# A nanobody against a helix-turn-helix regulator

The starting design was a 118-residue nanobody set against two helical stretches, and their adjoining loops, of a helix-turn-helix transcriptional regulator from a Deltaproteobacteria bacterium.

Target sequence: MRASRSSVPLSAGPPSQAAEVIRKWRRRVGLTQEGLAQALSVTFSTVSRWENGHVLPSKLAWRALQQLAIELGCPLEDGAPEDGA

Starting design: QWQLVESGGGLVQAGGSLRLSCTASGFTFSGRAVGWYRQTAGNEREWVAFITSSGRLYYADSVKGRFTISRDNAKNTVYLQMNSLKPEDTAVYYCATPNPGDPGRLSWGQGTPVTVSS

This is the structural model for those sequences.
């Protein structure tokens, strides 16, 4: 039994690179920005501003995203390619 | 090895209905998130609906009230019931689920084409 890479702990707020984390994850789960906004019940403009780096998600929004990632079984932060191997 | 197979697509007139199926082999769907997606030529793939590991349901605004996602664990199958179809629903429909061997990556079926004529 081998643990795979795990997601960021739920107690953590958004990282400074939240824009890149959200965009990468959203594309991995097959959502458009509009689709993500709809799944989280936020506006399209909100998701766009997160991904363009204009604003970090609130702690509440970040937690909602983490919960969605858990529910979908697709870790929020998977595999920035590591050097090596 | 495991795989997903979509079926149930076809040609239907506007206002009609189709039921798509996504059947897993090699592993069980029970307790796993499954999504339906669609793609038209020249456009990126669009999310349609999720059924989550806990059984919560999510729908894109464009399909709410018309499409219903459901699960039949005994048949290892997830369905997409599509009612009141419109020409803009024309697409190739795919199901996807997290890859059992590579978490954080989805595994996809080959897709089932749906054409809605006006």
């Amino acid at each position: 039994m081998r643990a795979s890479r795990s997601s960021v702990p739920l107690s953590a707020g958004p990282p400074s690179q939240a824009a890149e984390v959200i965009r990468k994850w959203r594309r991995r789960v097959g959502l458009t920005q509009e689709g993500l906004a709809q799944a989280l019940s936020v506006t399209f403009s909100t998701v766009s501003r997160w991904e363009n780096g204009h604003v970090l998600p609130s702690k509440l929004a970040w937690r909602a995203l983490q919960q969605l990632a858990i529910e979908l079984g697709c870790p929020l932060e998977d595999g920035a390619p590591e050097d090596g191997a | 090895q495991w795989q997903l197979v979509e079926s149930g697509g076809g040609l239907v007139q506007a206002g009609g209905s189709l039921r798509l199926s996504c059947t897993a082999s090699g592993f069980t769907f029970s307790g796993r998130a499954v999504g339906w997606y669609r793609q038209t030529a020249g456009n990126e793939r669009e999310w349609v609906a999720f059924i989550t590991s806990s059984g919560r349901l999510y729908y894109a605004d464009s399909v709410k009230g018309r499409f219903t996602i459901s699960r039949d664990n005994a048949k290892n199958t997830v369905y997409l019931q599509m009612n009141s179809l419109k020409p803009e629903d024309t697409a190739v429909y795919y199901c996807a689920t997290p890859n059992p061997g590579d978490p954080g990556r989805l595994s996809w079926g080959q897709g089932t084409p749906v054409t809605v004529s006006s």

Numbering runs sequentially along each chain, without an antibody scheme. All structures, and all gains, losses and ties, were computed rather than measured.

In the binder's CDR2 loop, Thr52, Ser53 and Ser54 hydrogen-bonded to target Glu71. Binder Ala33, Trp47, Phe50 and Tyr58 covered a nonpolar patch that included target Leu31, Leu68 and Leu72. From the framework, Tyr37 hydrogen-bonded to the backbone of target Val29, and Asp61 met target Gln38. In CDR3, Pro98 lay against target Cys74, while Gly104 and Leu106 reached target Arg28.

## CDR3 and target Arg28

In round 1, the G104L and R105Q variant was predicted to be a better binder than the starting design. Binder Leu104 kept the backbone hydrogen bond to target Arg28 and added packing against it, while Gln105 gave up the arginine's marginal contact there. Either extra nonpolar contact or relief of repulsion between positive charges could have helped. The variant became the current lead.

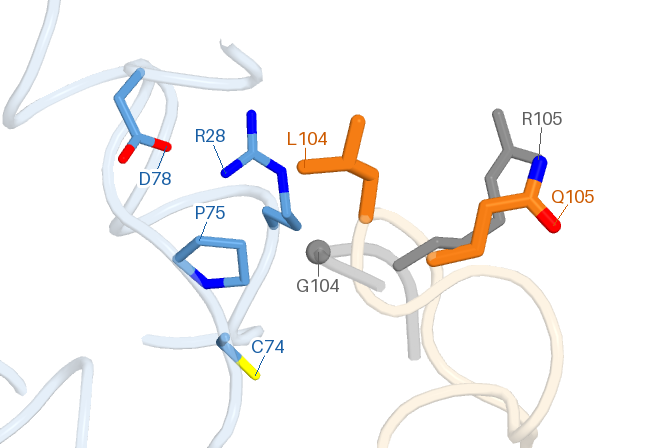
G104L and R105Q near target Arg28 and Pro75, with old side chains in gray, new ones in orange and target residues in blue. Here and below, any dashes link polar atoms that lie close in one sampled model; only those that persist from model to model count as bonds in the text.

Round 2 brought P103D and L104G; relative to the current lead, predicted binding was about unchanged. Binder Asp103 lost the proline's glancing contacts with target Arg28 and the Gly73 to Pro75 stretch. Gly104 kept the hydrogen bond to Arg28 but lost the packing, which suggested that leucine was dispensable in this combination. Neither mutation was kept.

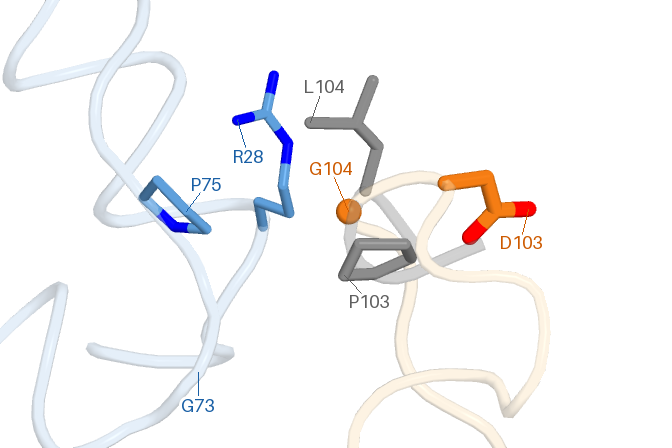
P103D and L104G near target Arg28, Gly73 and Pro75.

## CDR2, target Glu71 and the surrounding surface

The round 3 variant, with T52A, S54A, Y58H and L104I, was expected to bind far more weakly than the current lead and was discarded. It could not be placed reliably on the target. The alanines removed binder hydroxyls that had bonded to target Glu71, a plausible cause, though inseparable from the other mutations.

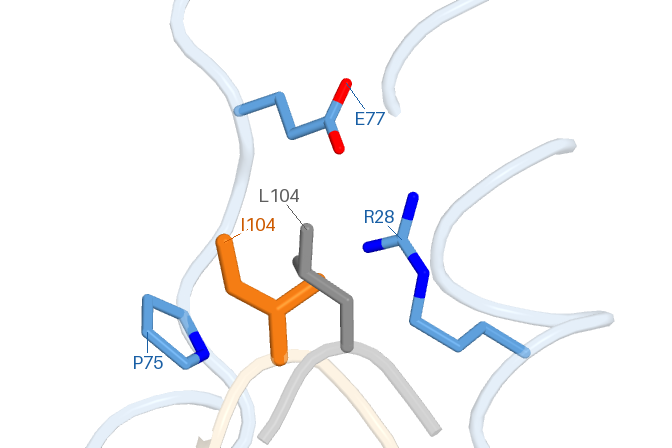
L104I near target Arg28, Pro75 and Glu77.

In round 4, S53I gave a better predicted binder than the current lead and was carried forward. Binder Ile53 preserved the bond between its backbone and that of target Glu71, and traded the serine's side-chain hydrogen bond for packing on the same residue. Nonpolar contact was apparently worth more here than a polar bond for which water could compete.

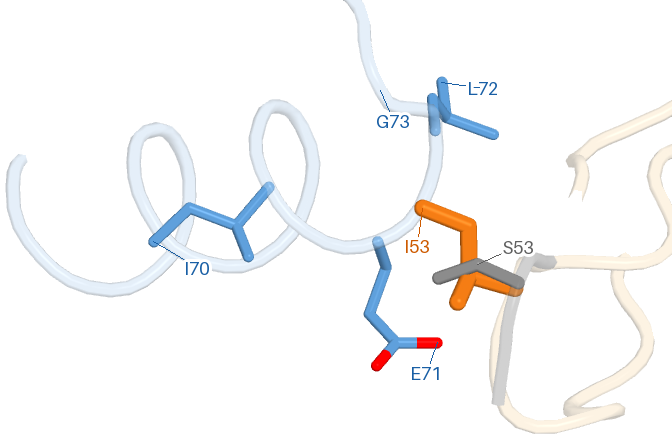
S53I beside target Ile70, Glu71 and Leu72.

Round 5 combined S30I, Y58L, P98V and L104S; relative to the current lead, computed binding improved. Binder position 30 stayed off the interface, and Val98, like the proline in the lead, only grazed target Leu72 to Cys74. Leu58 had less contact with target Leu68, and Ser104 gave up packing on target Arg28 and Pro75. These contacts did not explain the gain. All four mutations entered the lead.

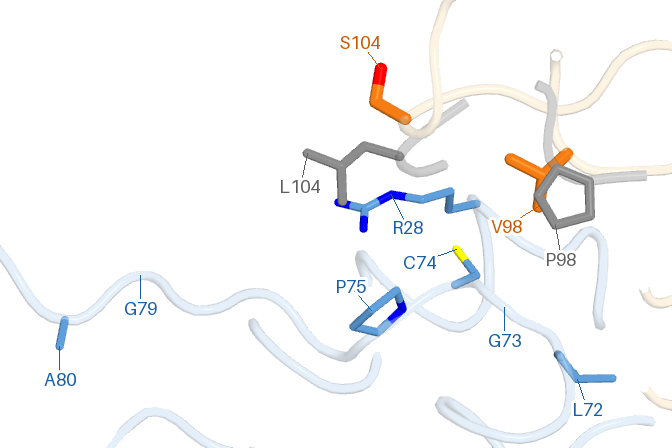
L104S and P98V near target Arg28, Leu72, Cys74 and Pro75.

The F50Y and R56G variant of round 6 was expected to show much weaker binding than the current lead. Binder Tyr50 gained a hydrogen bond to the backbone of target Val29 and still touched Leu72, but lost its packing on Leu31. Gly56 lost a faint contact with target Glu71. A hydroxyl may have suited the leucine patch poorly, or removing a positive charge near the glutamate may have hurt. The lead was retained.

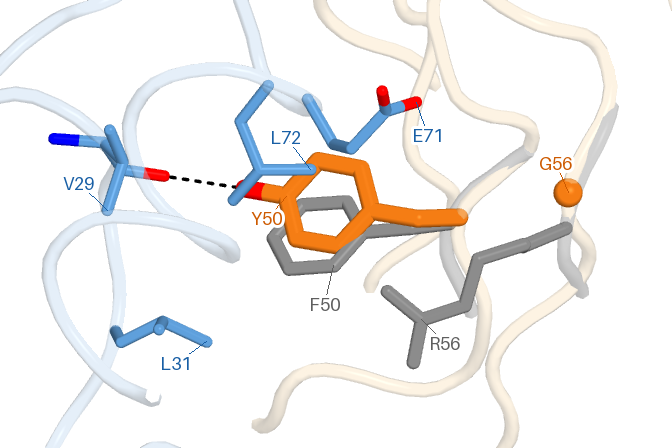
F50Y and R56G with target Val29, Leu31, Glu71 and Leu72.

In round 7, F50L with I53Y made a far worse predicted binder than the current lead and was dropped. No dependable arrangement of the complex emerged. Leucine may have been too small to span target Leu31 and Leu72 as binder Phe50 had, but the tyrosine could equally have been responsible.

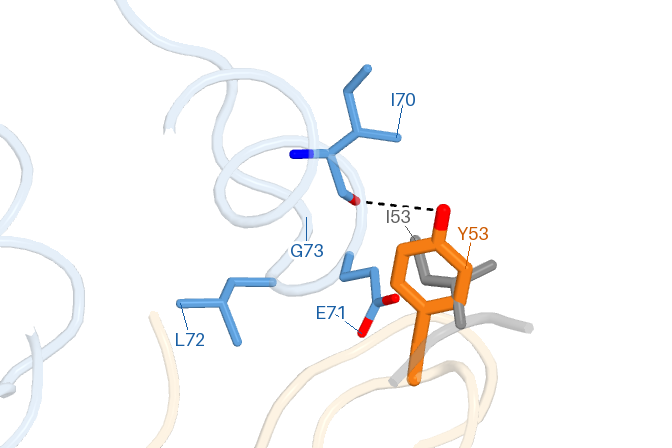
I53Y near target Ile70, Glu71 and Leu72.

Round 8 introduced I53F, R56Y, S104G and L106K; modelled binding deteriorated sharply from that of the current lead, which stayed in place. The variant's position on the target was uncertain. Possible causes included an aromatic ring beside target Glu71 and a positive charge where binder Leu106 had rested on target Arg28 and Val29.

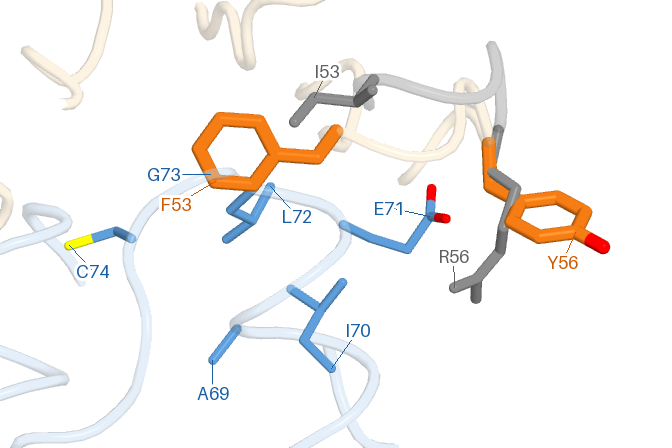
I53F and R56Y, laid onto the earlier design's pose, near target Ile70, Glu71 and Leu72.

Round 9 tested I53Y alone, and the variant was expected to bind far more weakly than the current lead. Binder Tyr53 kept both the backbone bond and the packing with target Glu71. Elsewhere, however, binder Ser54 lost its backbone hydrogen bond to Glu71, and binder Glu44 lost contact with target Thr32. The bulky ring seemed to shift how the nanobody sat, which might also account for round 7. Ile53 was kept.

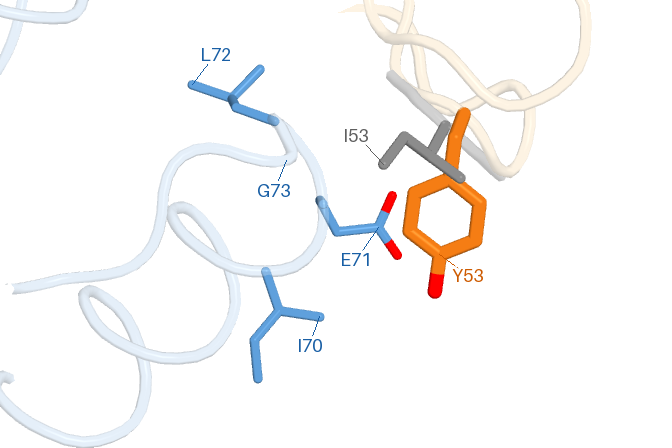
I53Y beside target Ile70, Glu71, Leu72 and Gly73.

In round 10, the A33G, T52S, L58K and L106K variant was computed to be a much worse binder than the current lead and was set aside. Its contacts could not be assigned with confidence. The mutations trimmed binder side chains that had touched target Leu72 and Glu71, and put lysines at sites that had faced target Leu68 and Arg28. Any of these could have contributed.

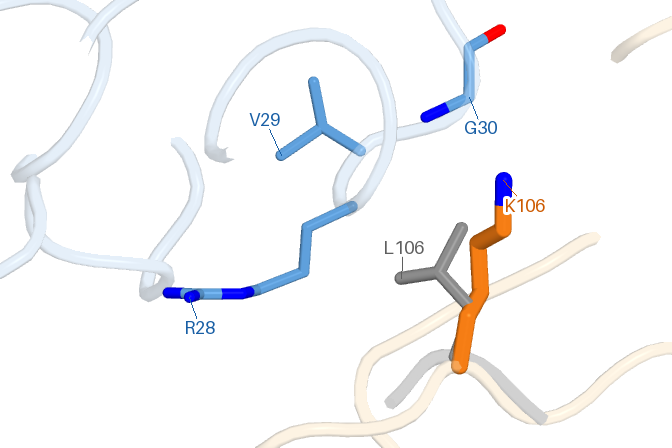
L106K, laid onto the earlier design's pose, near target Arg28, Val29 and Gly30.

Round 11 applied F50L, T52Y, I53W and L58V; against the current lead, predicted binding fell steeply. The variant had no well-defined placement and was not kept. Large rings at binder positions 52 and 53 probably crowded the loop that had held target Glu71, although shrinking positions 50 and 58 may also have mattered.

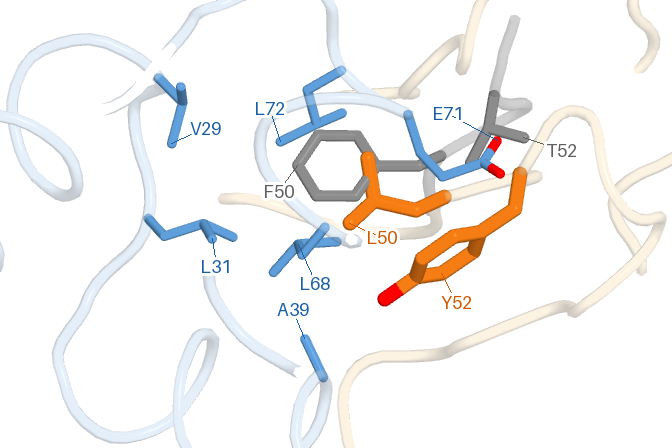
T52Y and F50L near target Leu31, Leu68, Glu71 and Leu72.

The round 12 variant, carrying I53Y, S54Y, L58D and S104W, was expected to show far weaker binding than the current lead. It too lacked a trustworthy placement and was discarded. Besides including the tyrosine isolated in round 9, it removed the binder serine that bonded to target Glu71 and introduced a charge at a site near nonpolar target Leu68.

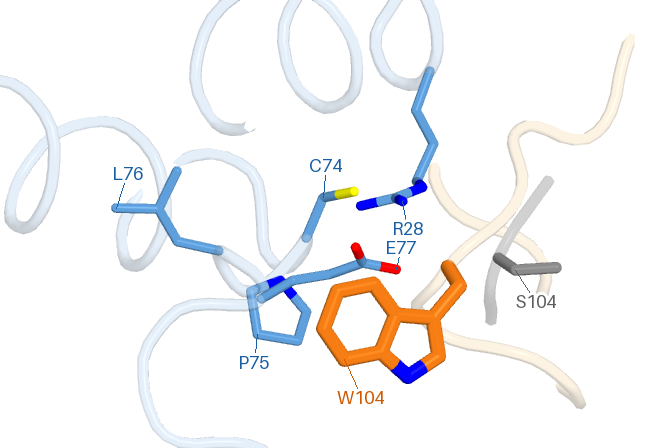
S104W near target Arg28, Cys74 and Pro75.

## Around target Leu72

In round 13, A33R produced a far worse predicted binder than the current lead. Binder Arg33 still lay against target Leu72 and added a hydrogen bond to its backbone, while binder Trp47 gained contact with target Gln38. The contacts alone did not explain the loss; confining a long, charged side chain in an alanine's space may have cost more than they returned. Ala33 stayed.

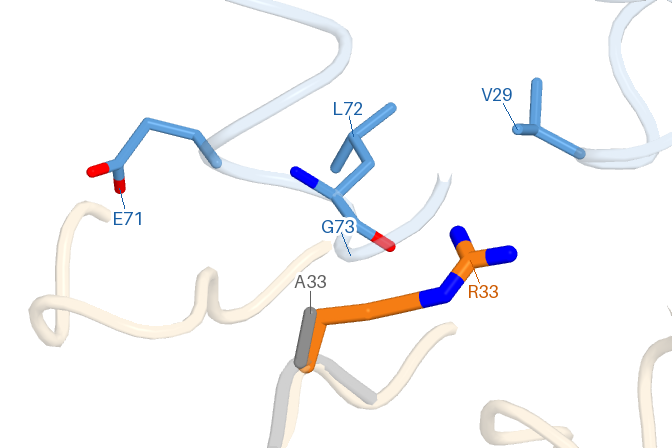
A33R near target Val29, Glu71 and Leu72.

Round 14 paired F50Y with I53Y; relative to the current lead, modelled binding deteriorated greatly. Binder Tyr50 again bonded to the backbone of target Val29 and left Leu31, while Tyr53 only brushed target Ile70 and Glu71. The Glu44 and Ser54 losses of round 9 recurred, and binder Trp47 parted from target Ala39. The new hydrogen bond apparently could not offset this wider loosening, and the pair was dropped.

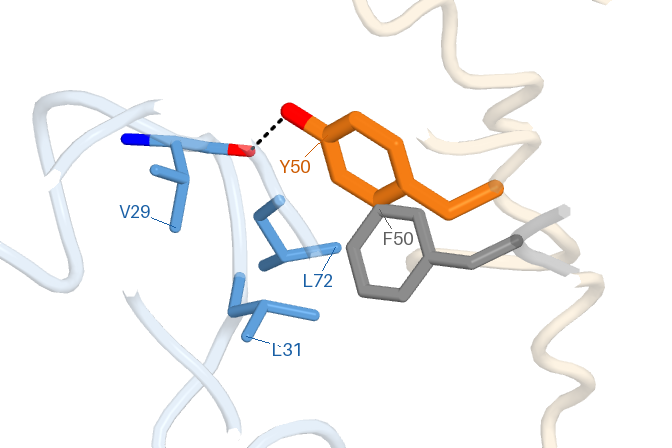
F50Y with target Val29, Leu31 and Leu72.

The A33V and V98G variant of round 15 was expected to bind much more weakly than the current lead. Binder Val33 still touched target Leu72, but Gly98 lost its light contacts, and the same Glu44 and Ser54 interactions disappeared. A branched side chain may have wedged the surfaces apart, or glycine may have loosened CDR3. Neither mutation was adopted.

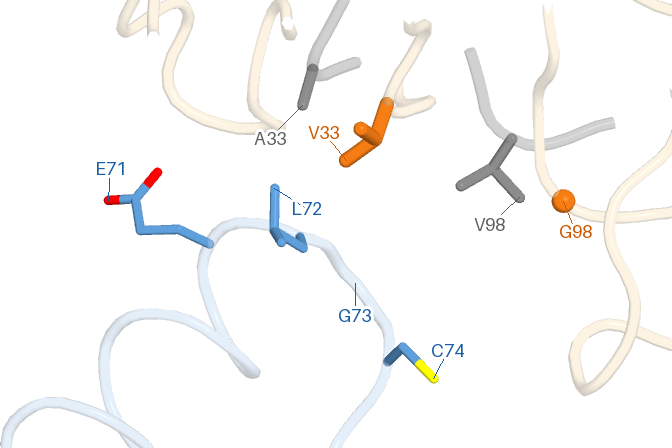
A33V and V98G near target Leu72, Gly73 and Cys74.

## Binder position 104

In round 16, the S104D variant was predicted to be about as good a binder as the current lead. Binder Asp104 formed a salt bridge with target Arg28, which the serine had scarcely reached. Such pairs often yield little when both charges are otherwise well hydrated, and that may have applied here. Ser104 was retained.

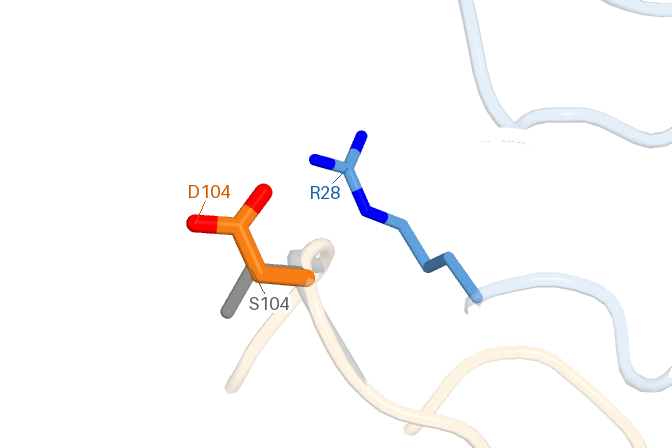
S104D beside target Arg28.

## The interface as a whole

The best design was the lead from round 5, which differed from the start by S30I, S53I, Y58L, P98V, G104S and R105Q. It was predicted to bind far better than the starting design, with a confidently modelled interface.

Final design: QWQLVESGGGLVQAGGSLRLSCTASGFTFIGRAVGWYRQTAGNEREWVAFITISGRLLYADSVKGRFTISRDNAKNTVYLQMNSLKPEDTAVYYCATVNPGDPSQLSWGQGTPVTVSS

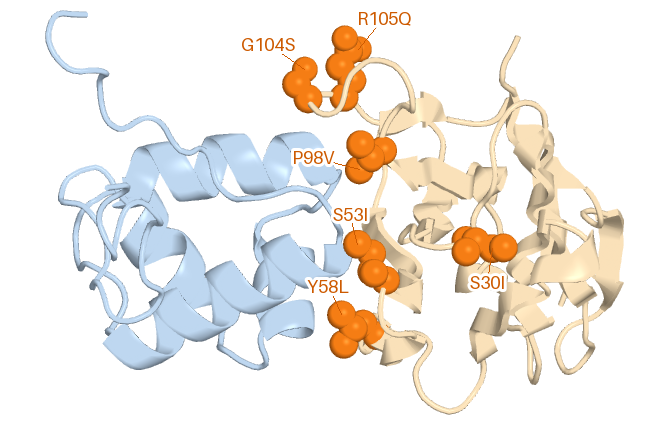
The final complex, with the target in pale blue, the binder in pale orange and side chains that differ from the start as orange spheres.

The predictions favored a binder that held target Glu71 with small hydroxyl side chains at positions 52 and 54, and isoleucine between them. They favored alanine at 33 and phenylalanine at 50 over the target's leucine patch, and nonpolar Leu106 against target Arg28 and Val29, although the preferences at 50, 52, 54 and 106 rested on combined mutations. Framework Tyr37, Glu44, Trp47 and Asp61 completed the interface but were never varied. Binder position 104 was permissive, accepting glycine, leucine, serine or aspartate.

The clearest things to avoid were tyrosine at binder position 53 and arginine at 33. Other rings at 53, replacements for Phe50 and lysine at 106 appeared only in variants with much weaker predicted binding. Overall, the predictions favored preserving the fit around target Glu71 and Leu72 over adding an individual hydrogen bond or salt bridge.